User: The target is thioredoxin from Bacteroidota.

Target sequence: MKKILFLLLTVFTVSTACSHTPKSSVEVAQAEGSKVIHLTEAEFLQKVYDYKKNPDEWVFAGDKPAIVDFYATWCGPCRQVAPILEELAKEYDGKIVIYKIDTDKEQGLAAAFGIRSIPTILFIPQQGKPQVAQGALPKEELKKAIDEFLLGGK

Starting nanobody, numbered sequentially: QVQLVESGGGLVQAGDSLRLSCAASGRTPDIRAMAWFRQAPGKEREFVAAISGKSGKTYYADSVRGRFTISKDNAKNTVNLRMNSLKSEDTAIYYCAANTTITFGSVYDAEAYDYWGQGTQVTVSS

These binding verdicts rest on predicted structures, so both are computed rather than measured.

In the binder's CDR3, Thr101 contacts target Phe113 and Gly114, while Asp114 has no steady partner. Is Thr101→Val + Asp114→Gln predicted to bind more strongly?

Reply: Yes, it is predicted to bind more strongly and becomes the baseline. Val101 keeps both contacts and Gln114 gains none. Valine may suit the nonpolar ring better, but either substitution could be responsible.

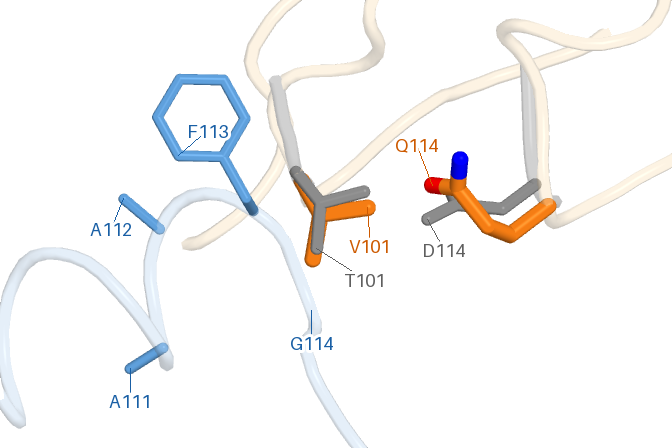
Thr101→Val + Asp114→Gln, with old side chains gray, new ones orange, and target Ala111 through Gly114 blue. These views use one predicted model apiece and draw its polar contacts as dashes; the description keeps to bonds found in a majority of the models.

User: Binder Phe104 contacts target Trp58, Phe113, Leu122, Pro130 and Val132; Val107 shares a backbone hydrogen bond with target Asp56. Classify Phe104→Val + Val107→Tyr as affinity-enhancing, affinity-reducing or neutral.

Reply: Affinity-reducing, as modelled. Tyr107 hydrogen-bonds to target Asp56, but Val104 reaches only Trp58 and Pro130, probably underfilling that hydrophobic pocket.

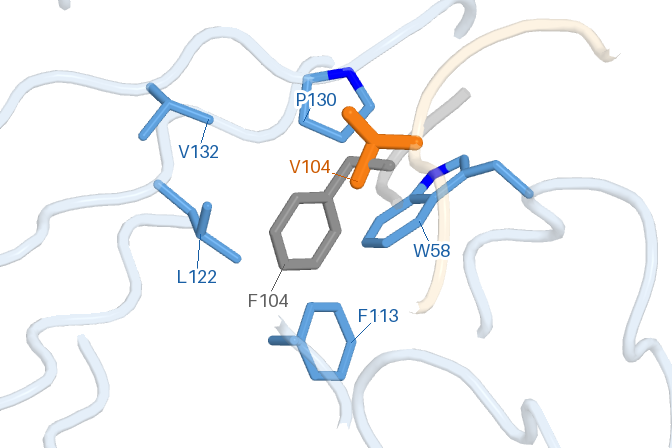
Phe104→Val among target Trp58, Phe113, Leu122, Pro130 and Val132.

User: Binder Ile102 rests against target Tyr51, Ala112 and Phe113, with a backbone hydrogen bond to Ala112. With Ile102→Leu + Phe104→Arg, does the binder become less sticky?

Reply: Yes, far less sticky in the prediction, with no reliable placement. Burying charged arginine in the hydrophobic pocket is probably costly.

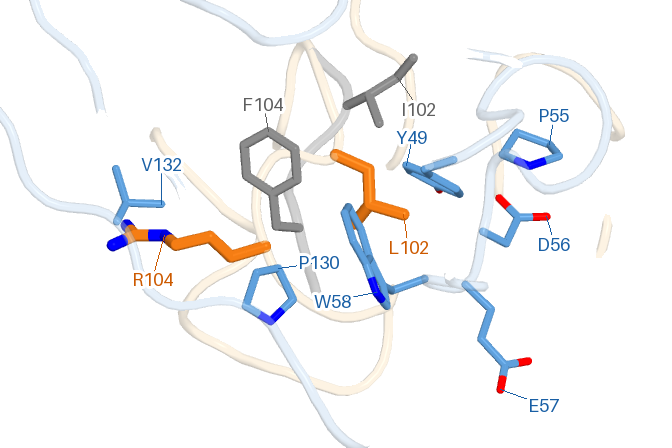
Ile102→Leu + Phe104→Arg near target Tyr49, Trp58 and Pro130.

User: Binder Gly105 shares a backbone hydrogen bond with target Trp58, and Ser106 contacts target Glu57. Is Gly105→Ile + Ser106→Arg predicted to bind more strongly?

Reply: No, far weaker binding is predicted, and the arrangement is uncertain. Bulkier residues may distort the loop, or arginine may repel target Lys129.

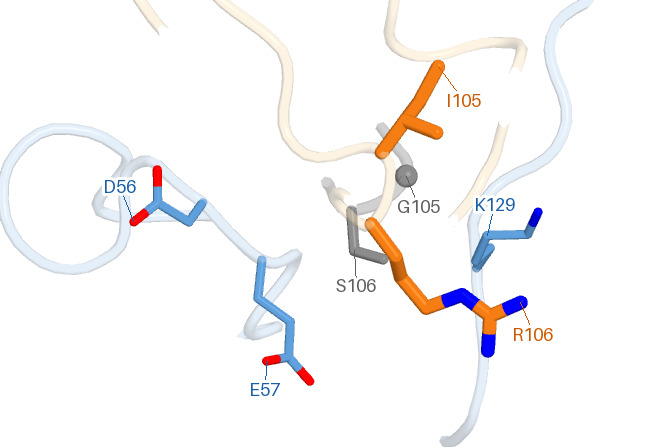
Gly105→Ile + Ser106→Arg overlaid on the baseline pose, beside target Asp56, Glu57 and Lys129.

User: Ser52 in CDR2 hydrogen-bonds to target Asp56, and Ile102 lies against target Tyr51, Ala112 and Phe113. How would you classify Ser52→Leu + Ile102→Leu?

Reply: Neutral in the prediction, so the baseline stays. Leu52 trades the hydrogen bond for packing, while Leu102 preserves isoleucine's contacts, presumably through similar size and chemistry.

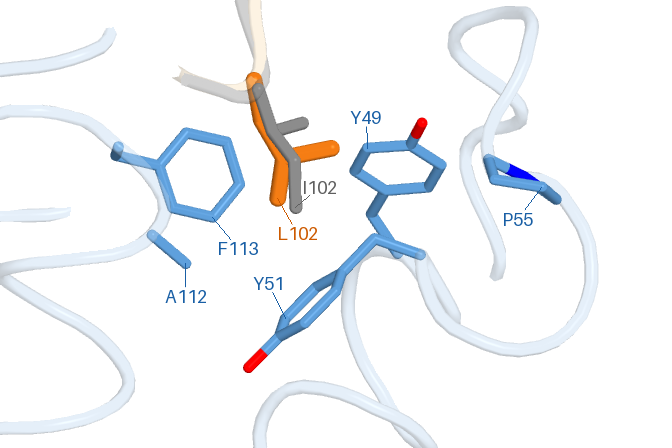
Ile102→Leu beside target Tyr51, Ala112 and Phe113.

User: Binder Ile102 and Phe104 both touch target Phe113. Does Ile102→Trp + Phe104→Ser make the binder less sticky?

Reply: Yes, far less, by prediction, and no dependable complex emerges. Tryptophan may crowd its site while small, polar serine leaves the pocket empty.

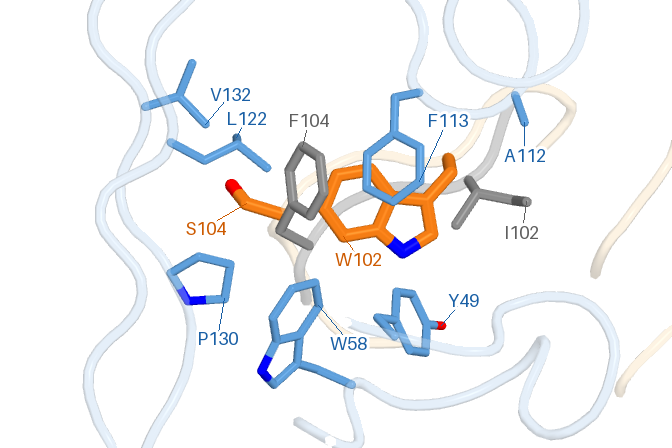
Ile102→Trp + Phe104→Ser near target Tyr49, Trp58 and Phe113.

User: Ala33 in CDR1 lacks a steady contact, and Ser55 in CDR2 grazes target Asp56. Is Ala33→Lys + Ser55→Thr predicted to bind more strongly?

Reply: Yes, stronger binding is predicted, and both carry forward. Thr55 hydrogen-bonds to Asp56, and Lys33 brings positive charge nearby. Together they may outweigh lost contacts, including binder Val107's backbone bond.

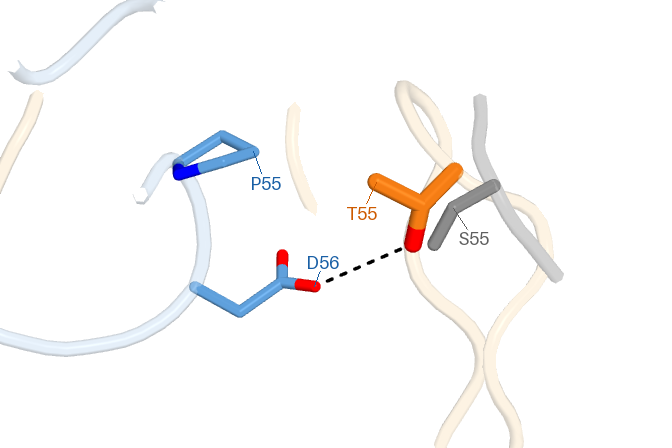
Ser55→Thr beside target Pro55 and Asp56.

User: Binder Phe104 fills its pocket, while Ser106 now has no steady partner. Classify Phe104→Leu + Ser106→Asp.

Reply: Predicted to be affinity-reducing. Asp106 meets target Lys129, but Leu104 misses target Val132, suggesting leucine lacks the ring's reach.

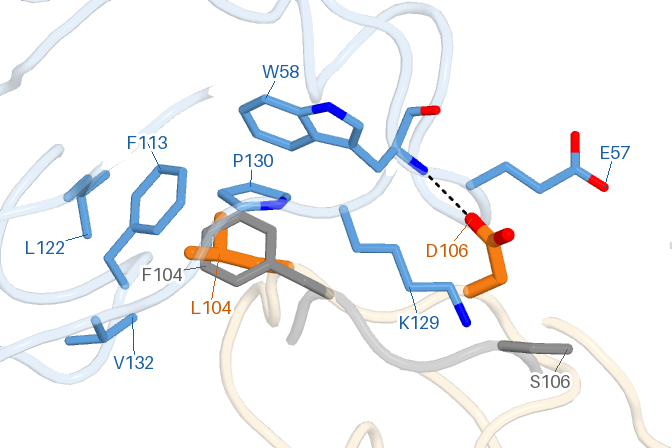
Phe104→Leu + Ser106→Asp near target Trp58, Lys129 and Val132.

User: At those same positions, does Phe104→Val + Ser106→Val make the binder less sticky?

Reply: Yes, it is modelled as far less sticky, without a convincing placement. Valine probably underfills the pocket again, and branching at 106 may strain the loop.

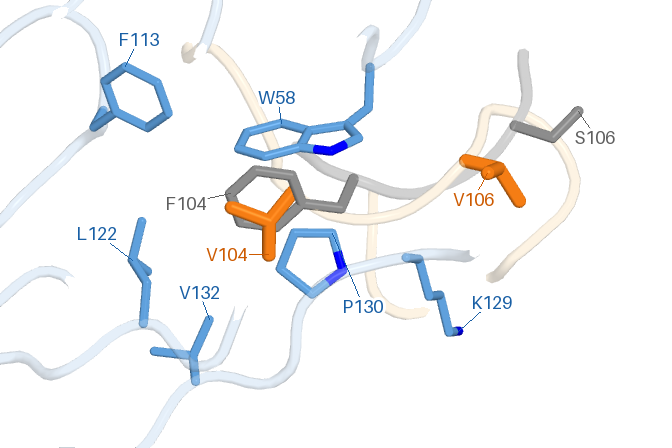
Phe104→Val + Ser106→Val near target Trp58, Phe113 and Lys129.

User: Binder Lys33 brushes target Asp56; Ile102 contacts target Tyr49, Tyr51, Ala112 and Phe113. Is Lys33→Phe + Ile102→Phe predicted to bind more strongly?

Reply: No, predicted binding is weaker. Phe33 meets Asp56 without a complementary charge, Phe102 loses Tyr49, and binder Val101 loses Phe113. Lost charge or excess bulk could explain it.

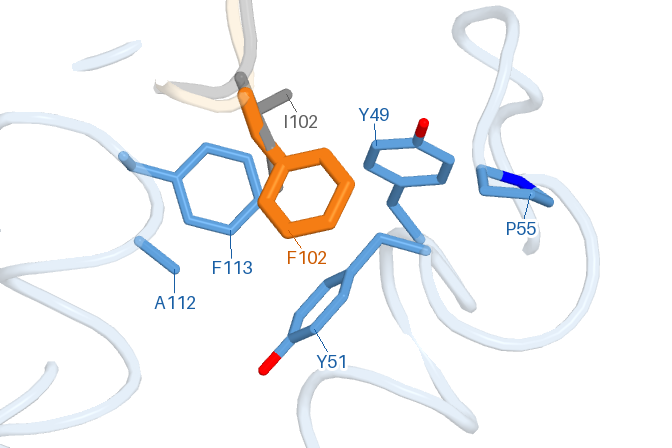
Ile102→Phe beside target Tyr49, Tyr51 and Phe113.

User: Binder Arg32 grazes target Ala112, and Tyr59 hydrogen-bonds to target Asp56. Classify Arg32→Tyr + Tyr59→Lys.

Reply: Affinity-reducing, as computed. Tyr32 finds no steady partner and Lys59 only skims Asp56. Binder Thr55 also loses its hydrogen bond, so Asp56 is probably held less well.

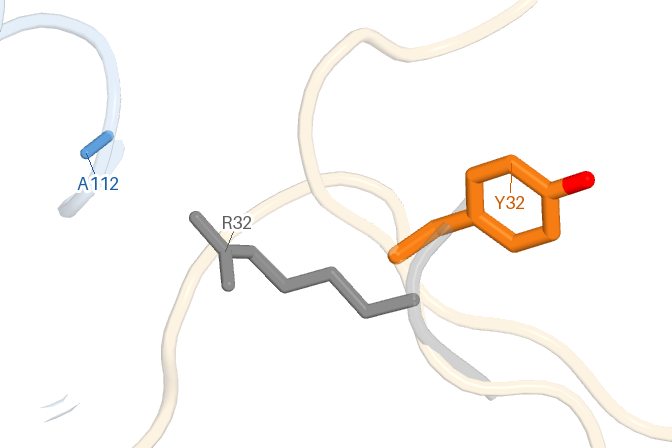
Arg32→Tyr near target Ala112.

User: Binder Ser52 hydrogen-bonds to target Asp56, while binder Glu111 has no steady contact. Is Ser52→Gly + Glu111→Leu less sticky?

Reply: Yes, less sticky in the prediction. Leu111 gains no steady contact and Gly52 hardly reaches Asp56, making the missing hydroxyl a plausible cause. Leucine at 52 is tolerated, perhaps because its packing compensates.

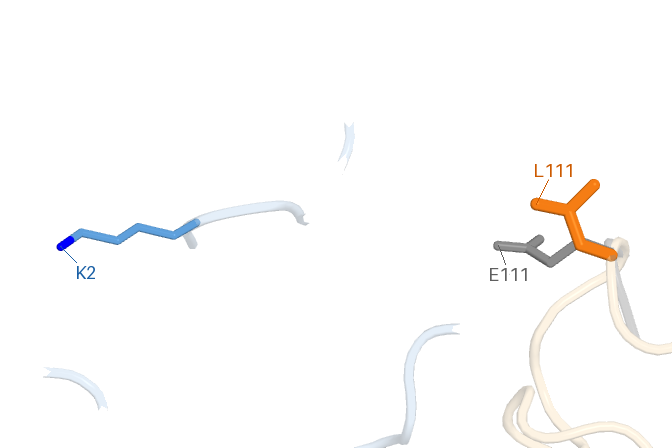
Glu111→Leu with target Lys2.

User: Binder Arg32 skims target Ala112, and Phe104 occupies the pocket. Is Arg32→Gly + Phe104→Asn predicted to bind more strongly?

Reply: No, far weaker binding is expected, with no trustworthy pose. Polar asparagine likely cannot replace the ring's hydrophobic packing, though losing arginine may contribute.

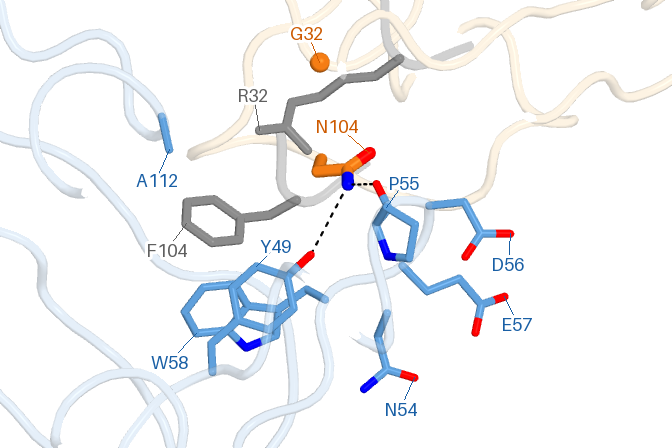
Arg32→Gly + Phe104→Asn near target Asp56, Trp58 and Ala112.

User: Binder Gly105 now grazes target Lys129, and Ser106 has no steady partner. Classify Gly105→Pro + Ser106→Asp.

Reply: Predicted to be affinity-enhancing, and both join the baseline. Asp106 forms a salt bridge with Lys129, and binder Lys33 forms another with target Asp56, although binder Tyr59 loses its hydrogen bond. Pro105 has no steady contact but may stiffen the loop. This suggests leucine is the liability in the earlier Asp106 design.

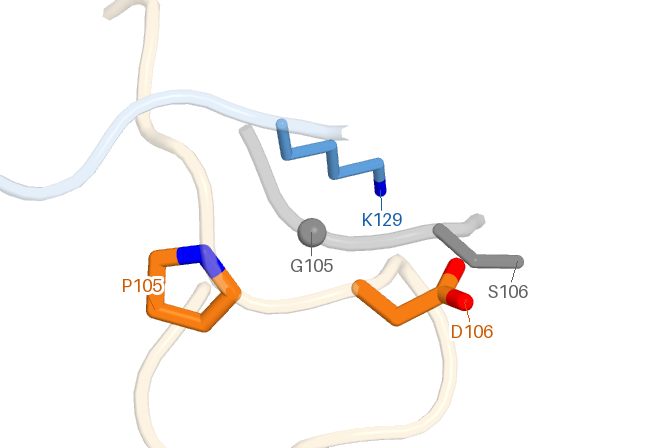
Gly105→Pro + Ser106→Asp beside target Lys129.

User: Neither Asn99 nor Tyr108 in CDR3 steadily touches the target. Does Asn99→Lys + Tyr108→Asp make the binder less sticky?

Reply: No, it is predicted to be stickier and becomes the baseline. Neither new residue makes steady contact. Binder Phe104's backbone gains a hydrogen bond to target Lys129, while binder Arg32 loses one to target Pro55, so contacts do not clearly explain the gain.

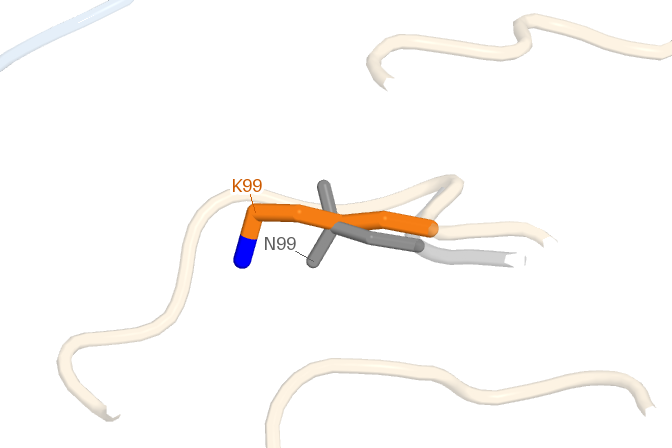
Asn99→Lys, with no target residue close enough to draw.

User: Binder Lys54 leans on target Pro55, and Asp106 pairs with target Lys129. Is Lys54→Leu + Asp106→Asn predicted to bind more strongly?

Reply: No, modelled binding is weaker. Leu54 keeps its contact, but neutral Asn106 reduces the salt bridge to a hydrogen bond, suggesting the charge matters.

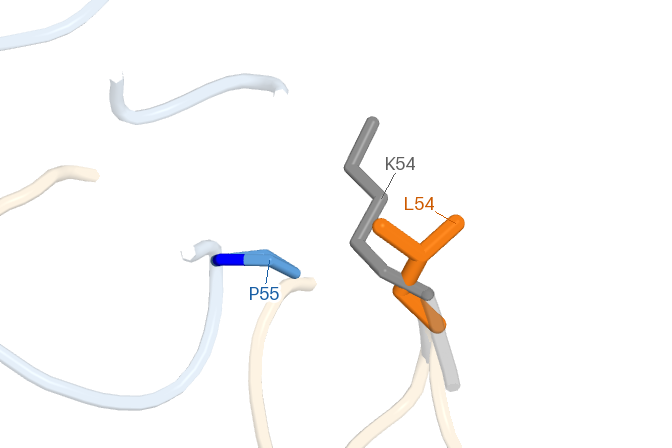
Lys54→Leu beside target Pro55.

User: Binder Ile102 nestles against target Tyr49, Tyr51, Ala112 and Phe113, and Asp106 holds its salt bridge. Classify Ile102→Ser + Asp106→Gly.

Reply: Strongly affinity-reducing in the prediction, leaving the placement unresolved. Removing hydrophobic packing and a charge pair together is the likely cause.

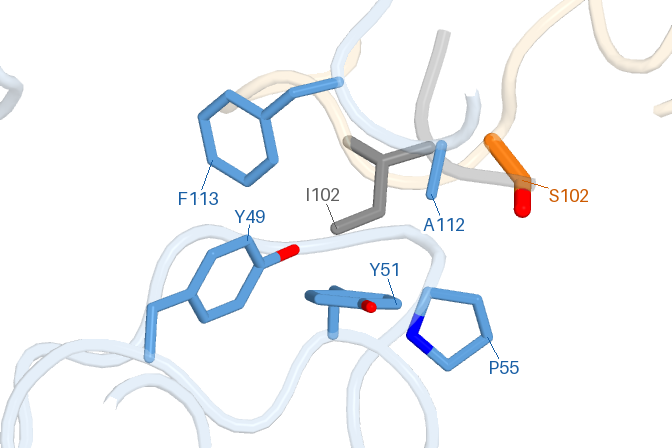
Ile102→Ser near target Tyr49, Tyr51 and Phe113.

User: Binder Arg32 lightly touches target Ala112, and Lys33 now only brushes target Pro55 and Asp56. Is Arg32→Ile + Lys33→Gly less sticky?

Reply: Yes, far less sticky, as modelled. Neither replacement makes steady contact, binder Thr55 loses its packing against Asp56, and Phe104 loses its backbone bond. Losing positive charge near Asp56 may matter more than those light contacts suggest.

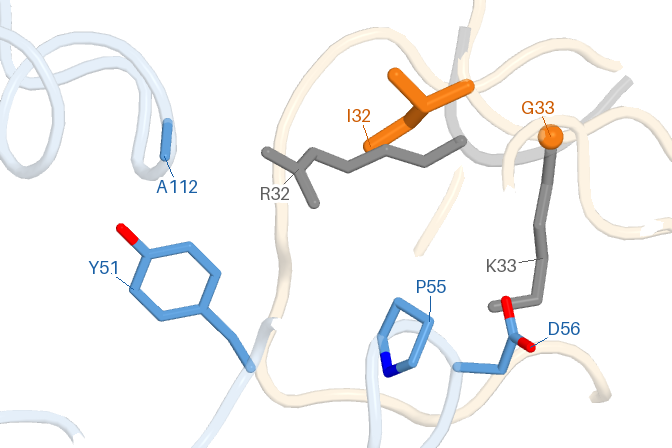
Arg32→Ile + Lys33→Gly near target Pro55, Asp56 and Ala112.

User: Which design is best overall, and what does this target want?

Reply: The best combines Ala33→Lys + Ser55→Thr + Asn99→Lys + Thr101→Val + Gly105→Pro + Ser106→Asp + Tyr108→Asp + Asp114→Gln. It has a confidently modelled interface and is predicted to bind far more strongly than the start.

Its sequence: QVQLVESGGGLVQAGDSLRLSCAASGRTPDIRKMAWFRQAPGKEREFVAAISGKTGKTYYADSVRGRFTISKDNAKNTVNLRMNSLKSEDTAIYYCAAKTVITFPDVDDAEAYQYWGQGTQVTVSS

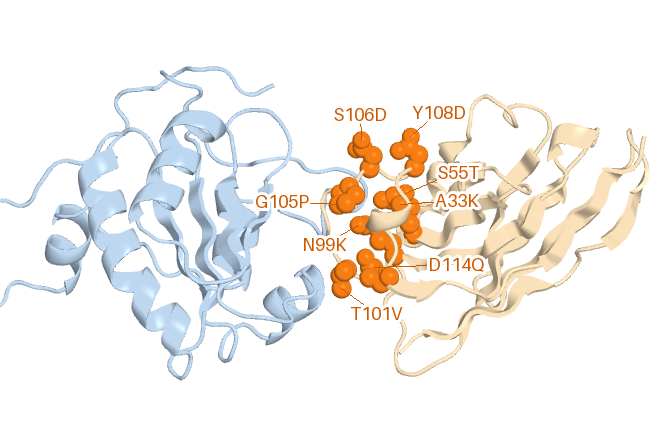
The final complex, with the target pale blue, the binder pale orange, and side chains differing from the start as orange spheres.

The predictions favor a hydrophobic CDR3 core: Phe104 in the pocket by target Trp58 and Val132, isoleucine or leucine at 102, and Val101 alongside. Around it, they favor acidic Asp106 facing target Lys129, with Pro105 beside it, hydroxyls at binder positions 52 and 55 bonding to target Asp56, and positive residues at 32 and 33.

They disfavor smaller or polar residues at binder position 104, aromatics or serine at 102, bulky residues at 105 and 106 together, and stripping charge from 32, 33 or 106. Because the substitutions come in pairs, each single-position preference remains an inference.